The target was the transcription elongation factor GreA from Candidatus Uhrbacteria: MARLTSELERLEKIERAAAAAEVRRAGEMGDFSENAGYQAAKAHLRRVNARILSLQERLKTAIPIPSGASDGTVHIGSVVEVEIAGRVTTYEILGSQESDPSRGRISYLSPLGAALMGRATGEEIIAPSGAARIVSVR

The starting binder was this nanobody: QVQLQESGGGLVQAGGSLRLSCAASGTLSSFNWAGWYRQAPGKEREFVATIIGSSGTNYADSVKGRFTISRDNAKNTVYLQMNSLKPEDTAVYYCAVARDWLSGDIYWGQGTQVTVSS

Here is the predicted structure of the unmutated complex.
Amino acid sequence: MARLTSELERLEKIERAAAAAEVRRAGEMGDFSENAGYQAAKAHLRRVNARILSLQERLKTAIPIPSGASDGTVHIGSVVEVEIAGRVTTYEILGSQESDPSRGRISYLSPLGAALMGRATGEEIIAPSGAARIVSVR
Amino acid sequence: QVQLQESGGGLVQAGGSLRLSCAASGTLSSFNWAGWYRQAPGKEREFVATIIGSSGTNYADSVKGRFTISRDNAKNTVYLQMNSLKPEDTAVYYCAVARDWLSGDIYWGQGTQVTVSS
């Protein structure tokens, strides 16, 4: 991630600016349609722009959508696997007060959601049937 | 349906103690989960403590060791003993009960203000 971010910054601040300057300089020479230098400069700028777009898309897909991934703890938006009495169930923690347990969606304010908030994999909470263990946080 | 009324809030100096009470208008024993939540100005309501039955408890890490939840079903009351209070404990405290630990059918009190001065 840090390498992609650094490369994107370099492309945007240094390479795109230089490529745009090349196009301006080649255009100022007044030799446009026959000018291989001008056409090459425009092609270069197009490639730099395409590279920037590619990196931006990779960063979007590489950056996790909200979960406990940043510090490994449960927060709003997390997907949590919980083991209760040997059975693992998956829950998504919602930021609203509404719950939809049949779809595995529970509010962060519900008894279970609230007990999970801030917890990490391996920690236990007290459920009606006894101890419940957090198997994963995504 | 149940109605909840909190009491015992107020202004207290850091390091002090308060005991919150939550009186229920219905039969408290029909709710397996009871708890306390709090909300500071401009922040989301957050979990403080819950009790399952008579002894199963969960606490937020920020209050563990300082706060104790208990319930007395004969008196239809839930309590929160708050010791070693800190300015960051300042909030409106809400009592809550639920029958189903997974659903969002949470019954809330009206809240009581706790203010901890430094």

We'll number each chain sequentially, without an antibody scheme. The site centred on GreA's Leu109, Pro111 and Leu112 and a second nonpolar stretch, Ile126 to Pro128. The nanobody's framework gathered around Leu109, while CDR2 and CDR3 covered much of the rest. Every structure and binding effect we'll discuss came from computation, not experiment. Each round mutated the best design so far, which we'll call the template.

## Round 1: Thr57Ile + Leu102Asp

The binder's Thr57 only grazed target Ile126, whereas Leu102 rested against target Tyr91, Pro101 and Leu112. By the model's reckoning, the Thr57Ile + Leu102Asp variant was a weaker binder than the template. Ile57 stayed marginal, and Asp102 merely brushed target Pro101. A charged group was probably a poor match for that nonpolar patch.

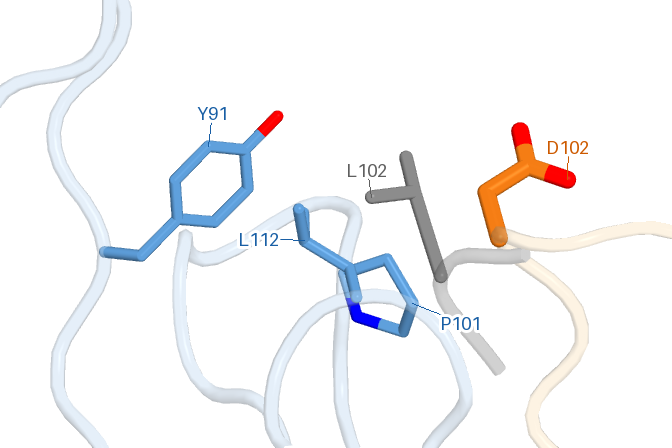
Leu102Asp is shown with the old side chain gray, the new one orange, and target Tyr91, Pro101 and Leu112 blue. Here and below, any dashes link polar atoms that lie close in one sampled model; the text counts only contacts that most of the models share.

## Round 2: Thr57Gln + Asn58Asp + Ser103Asn

Of these binder residues, only Asn58 was well engaged, touching target Ala115 and Ile126 and hydrogen-bonding to the latter's backbone. Bottom line on this trio: much poorer predicted binding. The model found no reliable placement, so we have no contacts to explain the drop.

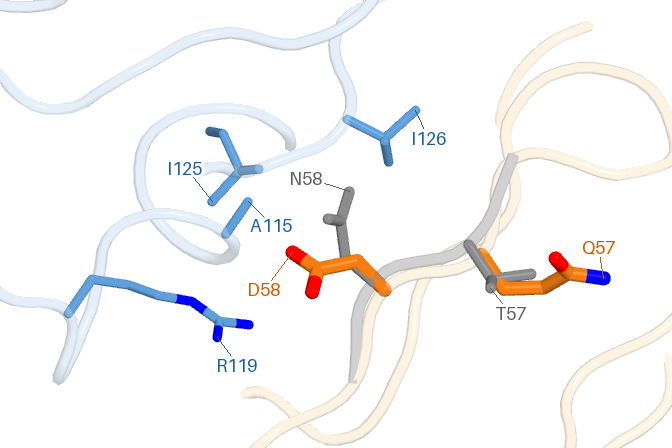
Asn58Asp + Thr57Gln is overlaid on the template's pose, near target Ala115, Arg119 and Ile126.

## Round 3: Leu102Phe + Gly104Gln

Back in CDR3, Leu102 still lay on its nonpolar patch, and Gly104 hardly reached target Gln97 and Ser99. The change seemed to help in the model, and this variant became the template.

The pose shifted. Gln104 met target Ser99, Pro101 and Ile106 and hydrogen-bonded to Ser110 and the Ser107 backbone, while Phe102 kept only target Leu112. Glutamine's reach into these polar groups probably mattered, though neither mutation was made alone.

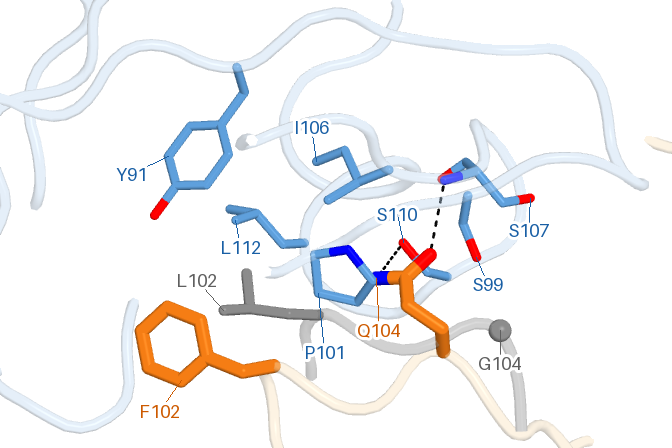
Leu102Phe + Gly104Gln appears near target Ser99, Ser107, Ser110 and Leu112, with the old binder overlaid on the new pose.

## Round 4: Asn58Asp + Asp100Phe

The binder's Asn58 still bonded to the backbone of target Ile126, and Asp100 skimmed target Pro111. This pair was worth a look, because it severely impaired predicted binding. No dependable pose emerged. Aspartate lacks asparagine's side-chain hydrogen-bond donor, which could explain both Asn58Asp results, but each involved other mutations.

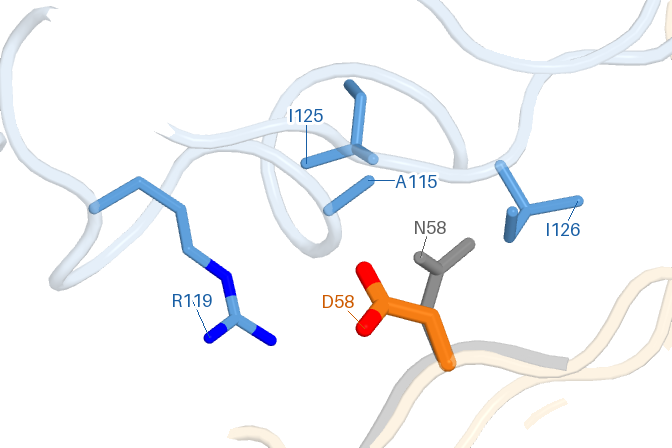
Asn58Asp is superimposed on the template's pose beside target Arg119 and Ile126.

## Round 5: Ser30Asn + Gly56Lys + Tyr59Arg

On the binder, Ser30 in CDR1 had no lasting contact. In CDR2, Gly56 grazed target Ile126, and Tyr59's backbone bonded to target Arg119. The triple mutant was expected to bind more avidly than the template, and replaced it.

Lys56 lay along target Ile126 and Pro128, hydrogen-bonding to the proline's backbone. Asn30 remained disengaged, and Arg59 kept the backbone bond. Lysine's long arm looked the likeliest contributor, although binder Lys64 also lost its proximity to the like-charged target Arg119.

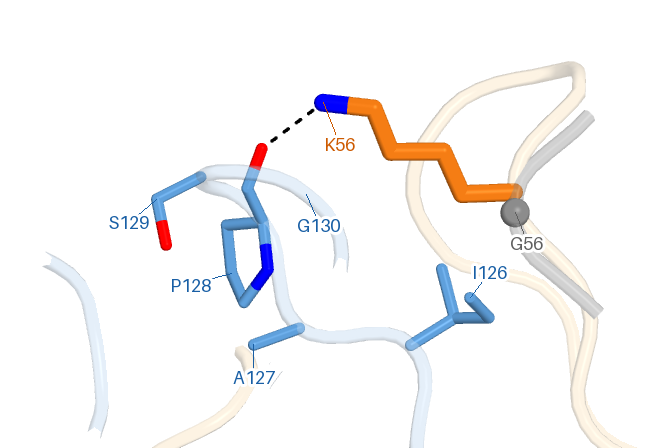
Gly56Lys is shown beside the target stretch from Ile126 to Gly130.

## Round 6: Gln104Leu

The binder's Gln104 now hydrogen-bonded to target Ser99, Ser107 and Ser110. By the model's reckoning, Gln104Leu made a weaker binder than the template. Leucine still touched target Ser99 and Pro101 but made none of those bonds, suggesting that this spot rewarded polarity as well as bulk.

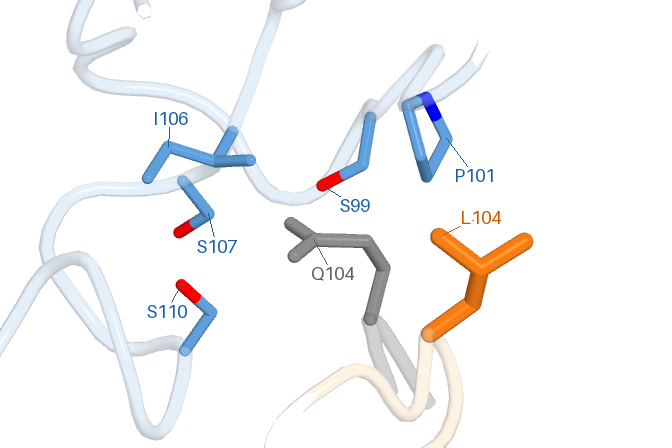
Gln104Leu is shown among target Ser99, Pro101, Ser107 and Ser110.

## Round 7: Ile52Met + Trp101Ile

Ile52 in CDR2 leaned on target Ala127 and Pro128. Trp101 in CDR3 spanned target Leu112, Ala115 and Ile125 through Pro128. Bottom line on this pair: poorer computed binding.

Met52 added target Ile126. Ile101 touched target Pro111, Leu112 and Ala115 and bonded to the Leu112 backbone, but let go of the Ile125 stretch. Binder Lys56 also lost target Pro128. Thinner coverage there may have been the cost.

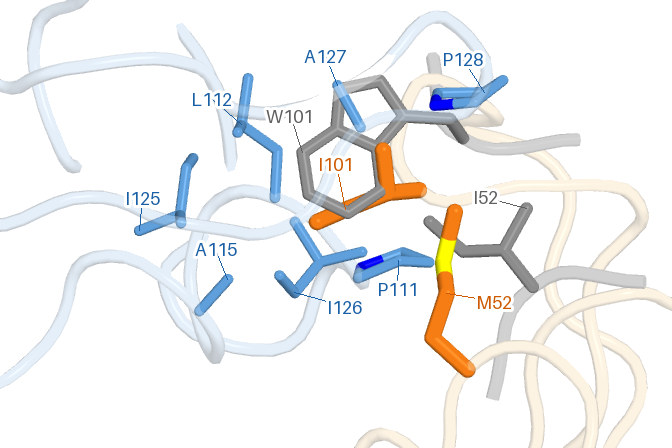
Ile52Met + Trp101Ile appears with target Pro111, Leu112, Ala115 and Ile125 through Pro128.

## Round 8: Trp101Phe

Here the same binder tryptophan, bridging the target's helix and the Ile125 stretch, was mutated alone. Trp101Phe seemed to help predicted binding, and was carried forward.

Phe101 kept target Leu112, Ala115, Ala127 and Pro128, adding Pro111 and a backbone-to-backbone bond with Leu112. It gave up target Ile125 and Ile126, and binder Asn58 left Ile126 too. The smaller ring perhaps settled better against the helix while still reaching across.

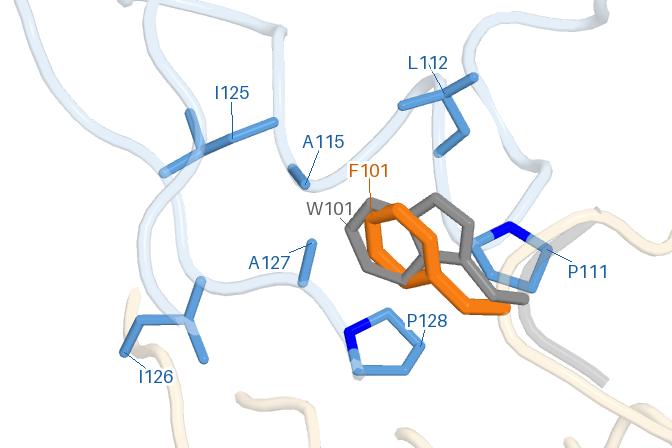
Trp101Phe is shown with target Pro111, Leu112, Ala115, Ala127 and Pro128.

## Round 9: Arg59Asn + Phe101Trp + Ser103Asn

The binder's Phe101 held that bridge, while Arg59 brushed target Arg119 and Ser103 brushed target Ser110 and Pro111. This mutant was expected to bind less avidly than the template. Asn59 made a backbone bond to target Arg119 and Asn103 stayed peripheral, but Trp101 lost the bond to target Leu112. That fitted a preference for phenylalanine.

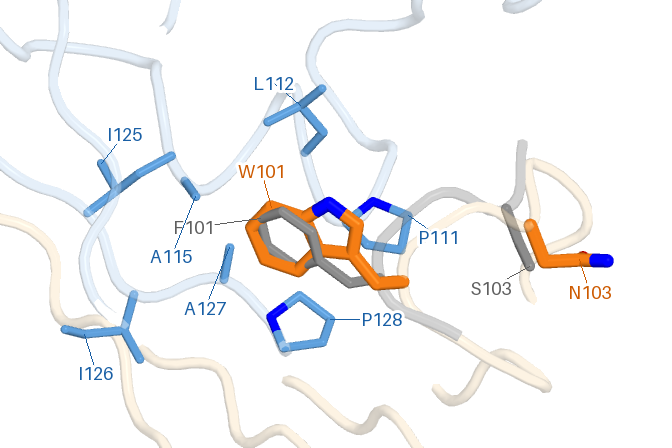
Phe101Trp + Ser103Asn appears near target Pro111, Leu112 and Ile125 through Pro128.

## Round 10: Gln104Trp

The binder's Gln104 nestled against target Ser99, Pro101 and Ile106, bonding to Ser107 and Ser110. Gln104Trp deserved a look, because it impaired modelled binding. Tryptophan retained only target Pro101. As with leucine, a greasier side chain apparently could not replace the amide's hydrogen bonds.

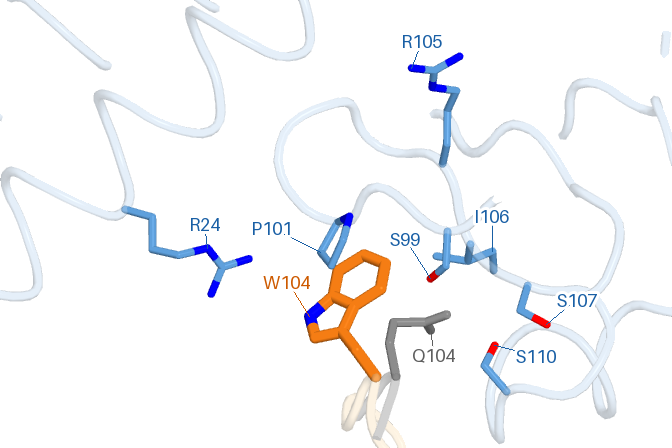
Gln104Trp is shown with target Ser99, Pro101, Ile106, Ser107 and Ser110.

## Round 11: Trp33Asn + Asp100Gly + Ser103Asn

Trp33 in CDR1 pressed against target Pro111, which binder Asp100 and Ser103 touched only lightly. By the model's reckoning, this variant was a far weaker binder than the template. It could not be placed with confidence. Losing an aromatic ring against proline, or loosening CDR3 with glycine, might have been responsible.

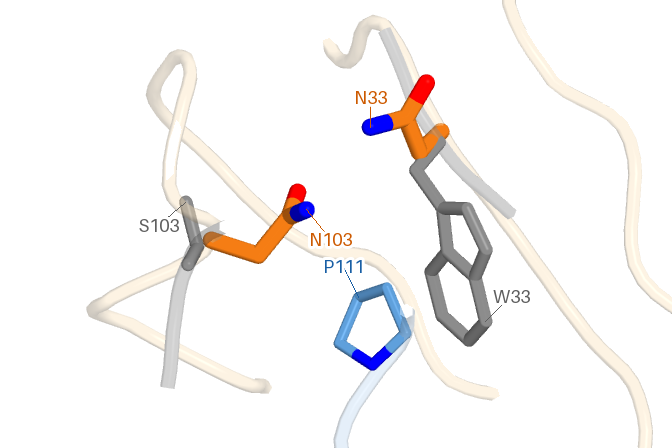
Trp33Asn + Ser103Asn is overlaid on the template's pose around target Pro111.

## Round 12: Ile52Thr

The binder's Ile52 covered target Ile126, Ala127 and Pro128. Bottom line on Ile52Thr: far poorer predicted binding. Threonine held no stable contact, and binder Lys56 lost its bond to target Pro128. This lone mutation suggested that threonine was too short and polar for that surface.

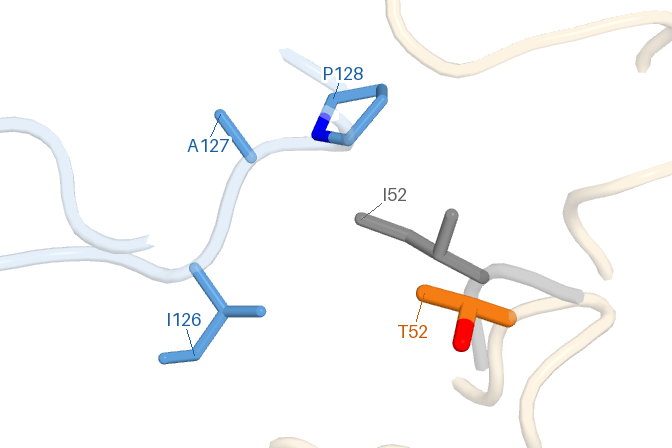
Ile52Thr is shown facing target Ile126, Ala127 and Pro128.

## Round 13: Thr57Leu + Phe101Asn

The binder's Thr57 sat at the fringe of target Ile126, while Phe101 bridged the site's nonpolar centre. The change seemed to hurt badly in the model. Leu57 stayed marginal. Asn101 bonded to the backbones of target Leu112 and Ile126, but lost the packing against Pro111, Leu112 and Ala115. An extra hydrogen bond probably could not repay the missing ring.

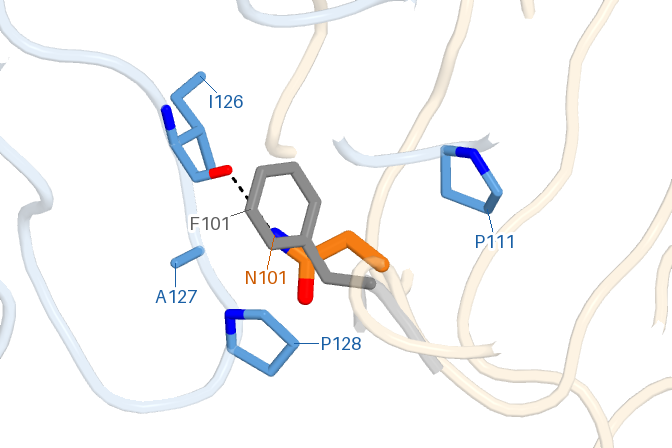
Phe101Asn appears near target Pro111 and Ile126 through Pro128, with the old binder overlaid on the new pose.

## Round 14: Phe101Trp + Gln104Asn + Ile106Pro

In CDR3, Phe101 occupied the centre, Gln104 held the target's serines, and binder Ile106 touched target Leu109 and Ser110. This trio was worth a look, because it sharply impaired computed binding.

Trp101 again lacked the bond to target Leu112, the shorter Asn104 bonded only to target Ser99, and Pro106 had no persistent contact. Several losses plausibly added up.

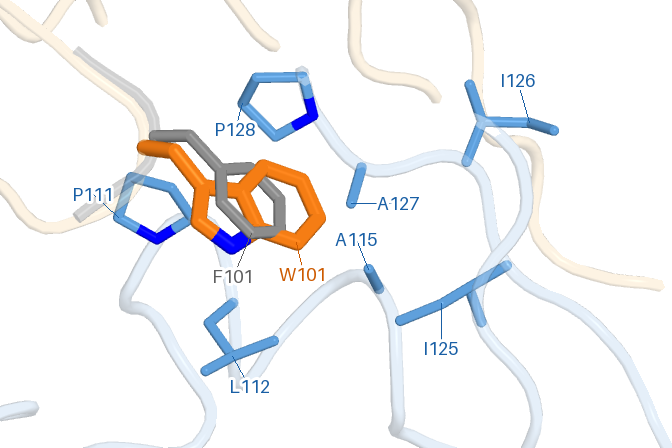
Phe101Trp appears near target Leu112, Ala115 and Ile125 through Pro128, with the old binder superimposed on the new pose.

## Round 15: Asn58Ala + Ser103Gly

By now the binder's Asn58 hydrogen-bonded to target Arg119, while Ser103 skimmed target Ser110 and Pro111. This mutant was expected to bind far less avidly than the template.

Both new residues made only glancing contacts, and neighbouring CDR3 contacts rearranged. The lost bond or a more flexible loop could have caused the drop, and we can't separate them.

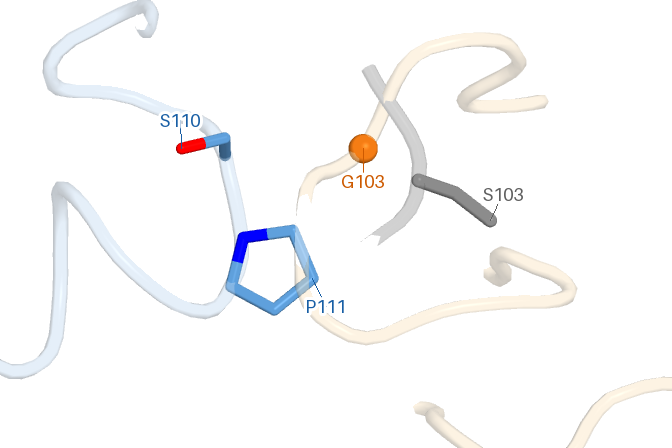
Ser103Gly is shown beside target Ser110 and Pro111.

## What this target wants

The best design came from round 8 and was predicted to bind far better than the start. It carried Ser30Asn + Gly56Lys + Tyr59Arg + Trp101Phe + Leu102Phe + Gly104Gln.

Its sequence was: QVQLQESGGGLVQAGGSLRLSCAASGTLSNFNWAGWYRQAPGKEREFVATIIGSSKTNRADSVKGRFTISRDNAKNTVYLQMNSLKPEDTAVYYCAVARDFFSQDIYWGQGTQVTVSS

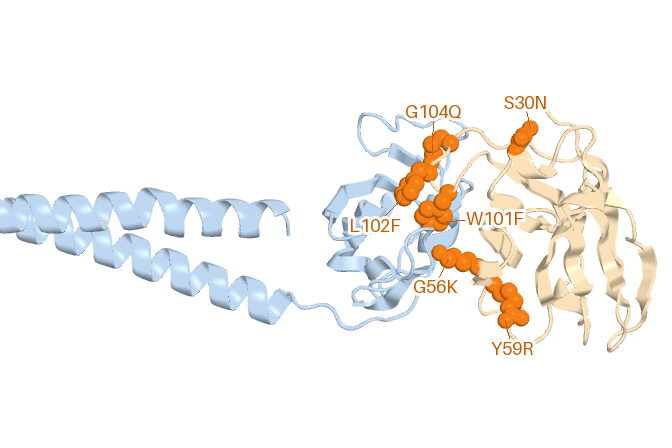
The final complex shows GreA in pale blue and the nanobody in pale orange, with the mutated side chains as orange spheres.

The predictions favored a hydrophobic centre with polar edges. On the binder, that meant phenylalanine at 101 bridging target Leu112 and Pro128, isoleucine at 52 against target Ile126 through Pro128, and glutamine at 104 bonding to target Ser107 and Ser110. Single mutations supported all three.

Evidence for the binder's Trp33, Lys56, Asn58, Ile106 and a nonpolar residue at 102 came only from combined mutations. The framework's contacts with target Tyr108, Leu109 and Ala114 and its salt bridge to Arg119 were present at both start and finish, but were never tested.

The predictions argued against small polar residues or aspartate on the nonpolar patches, and against trading the amide at 104 for hydrophobic bulk.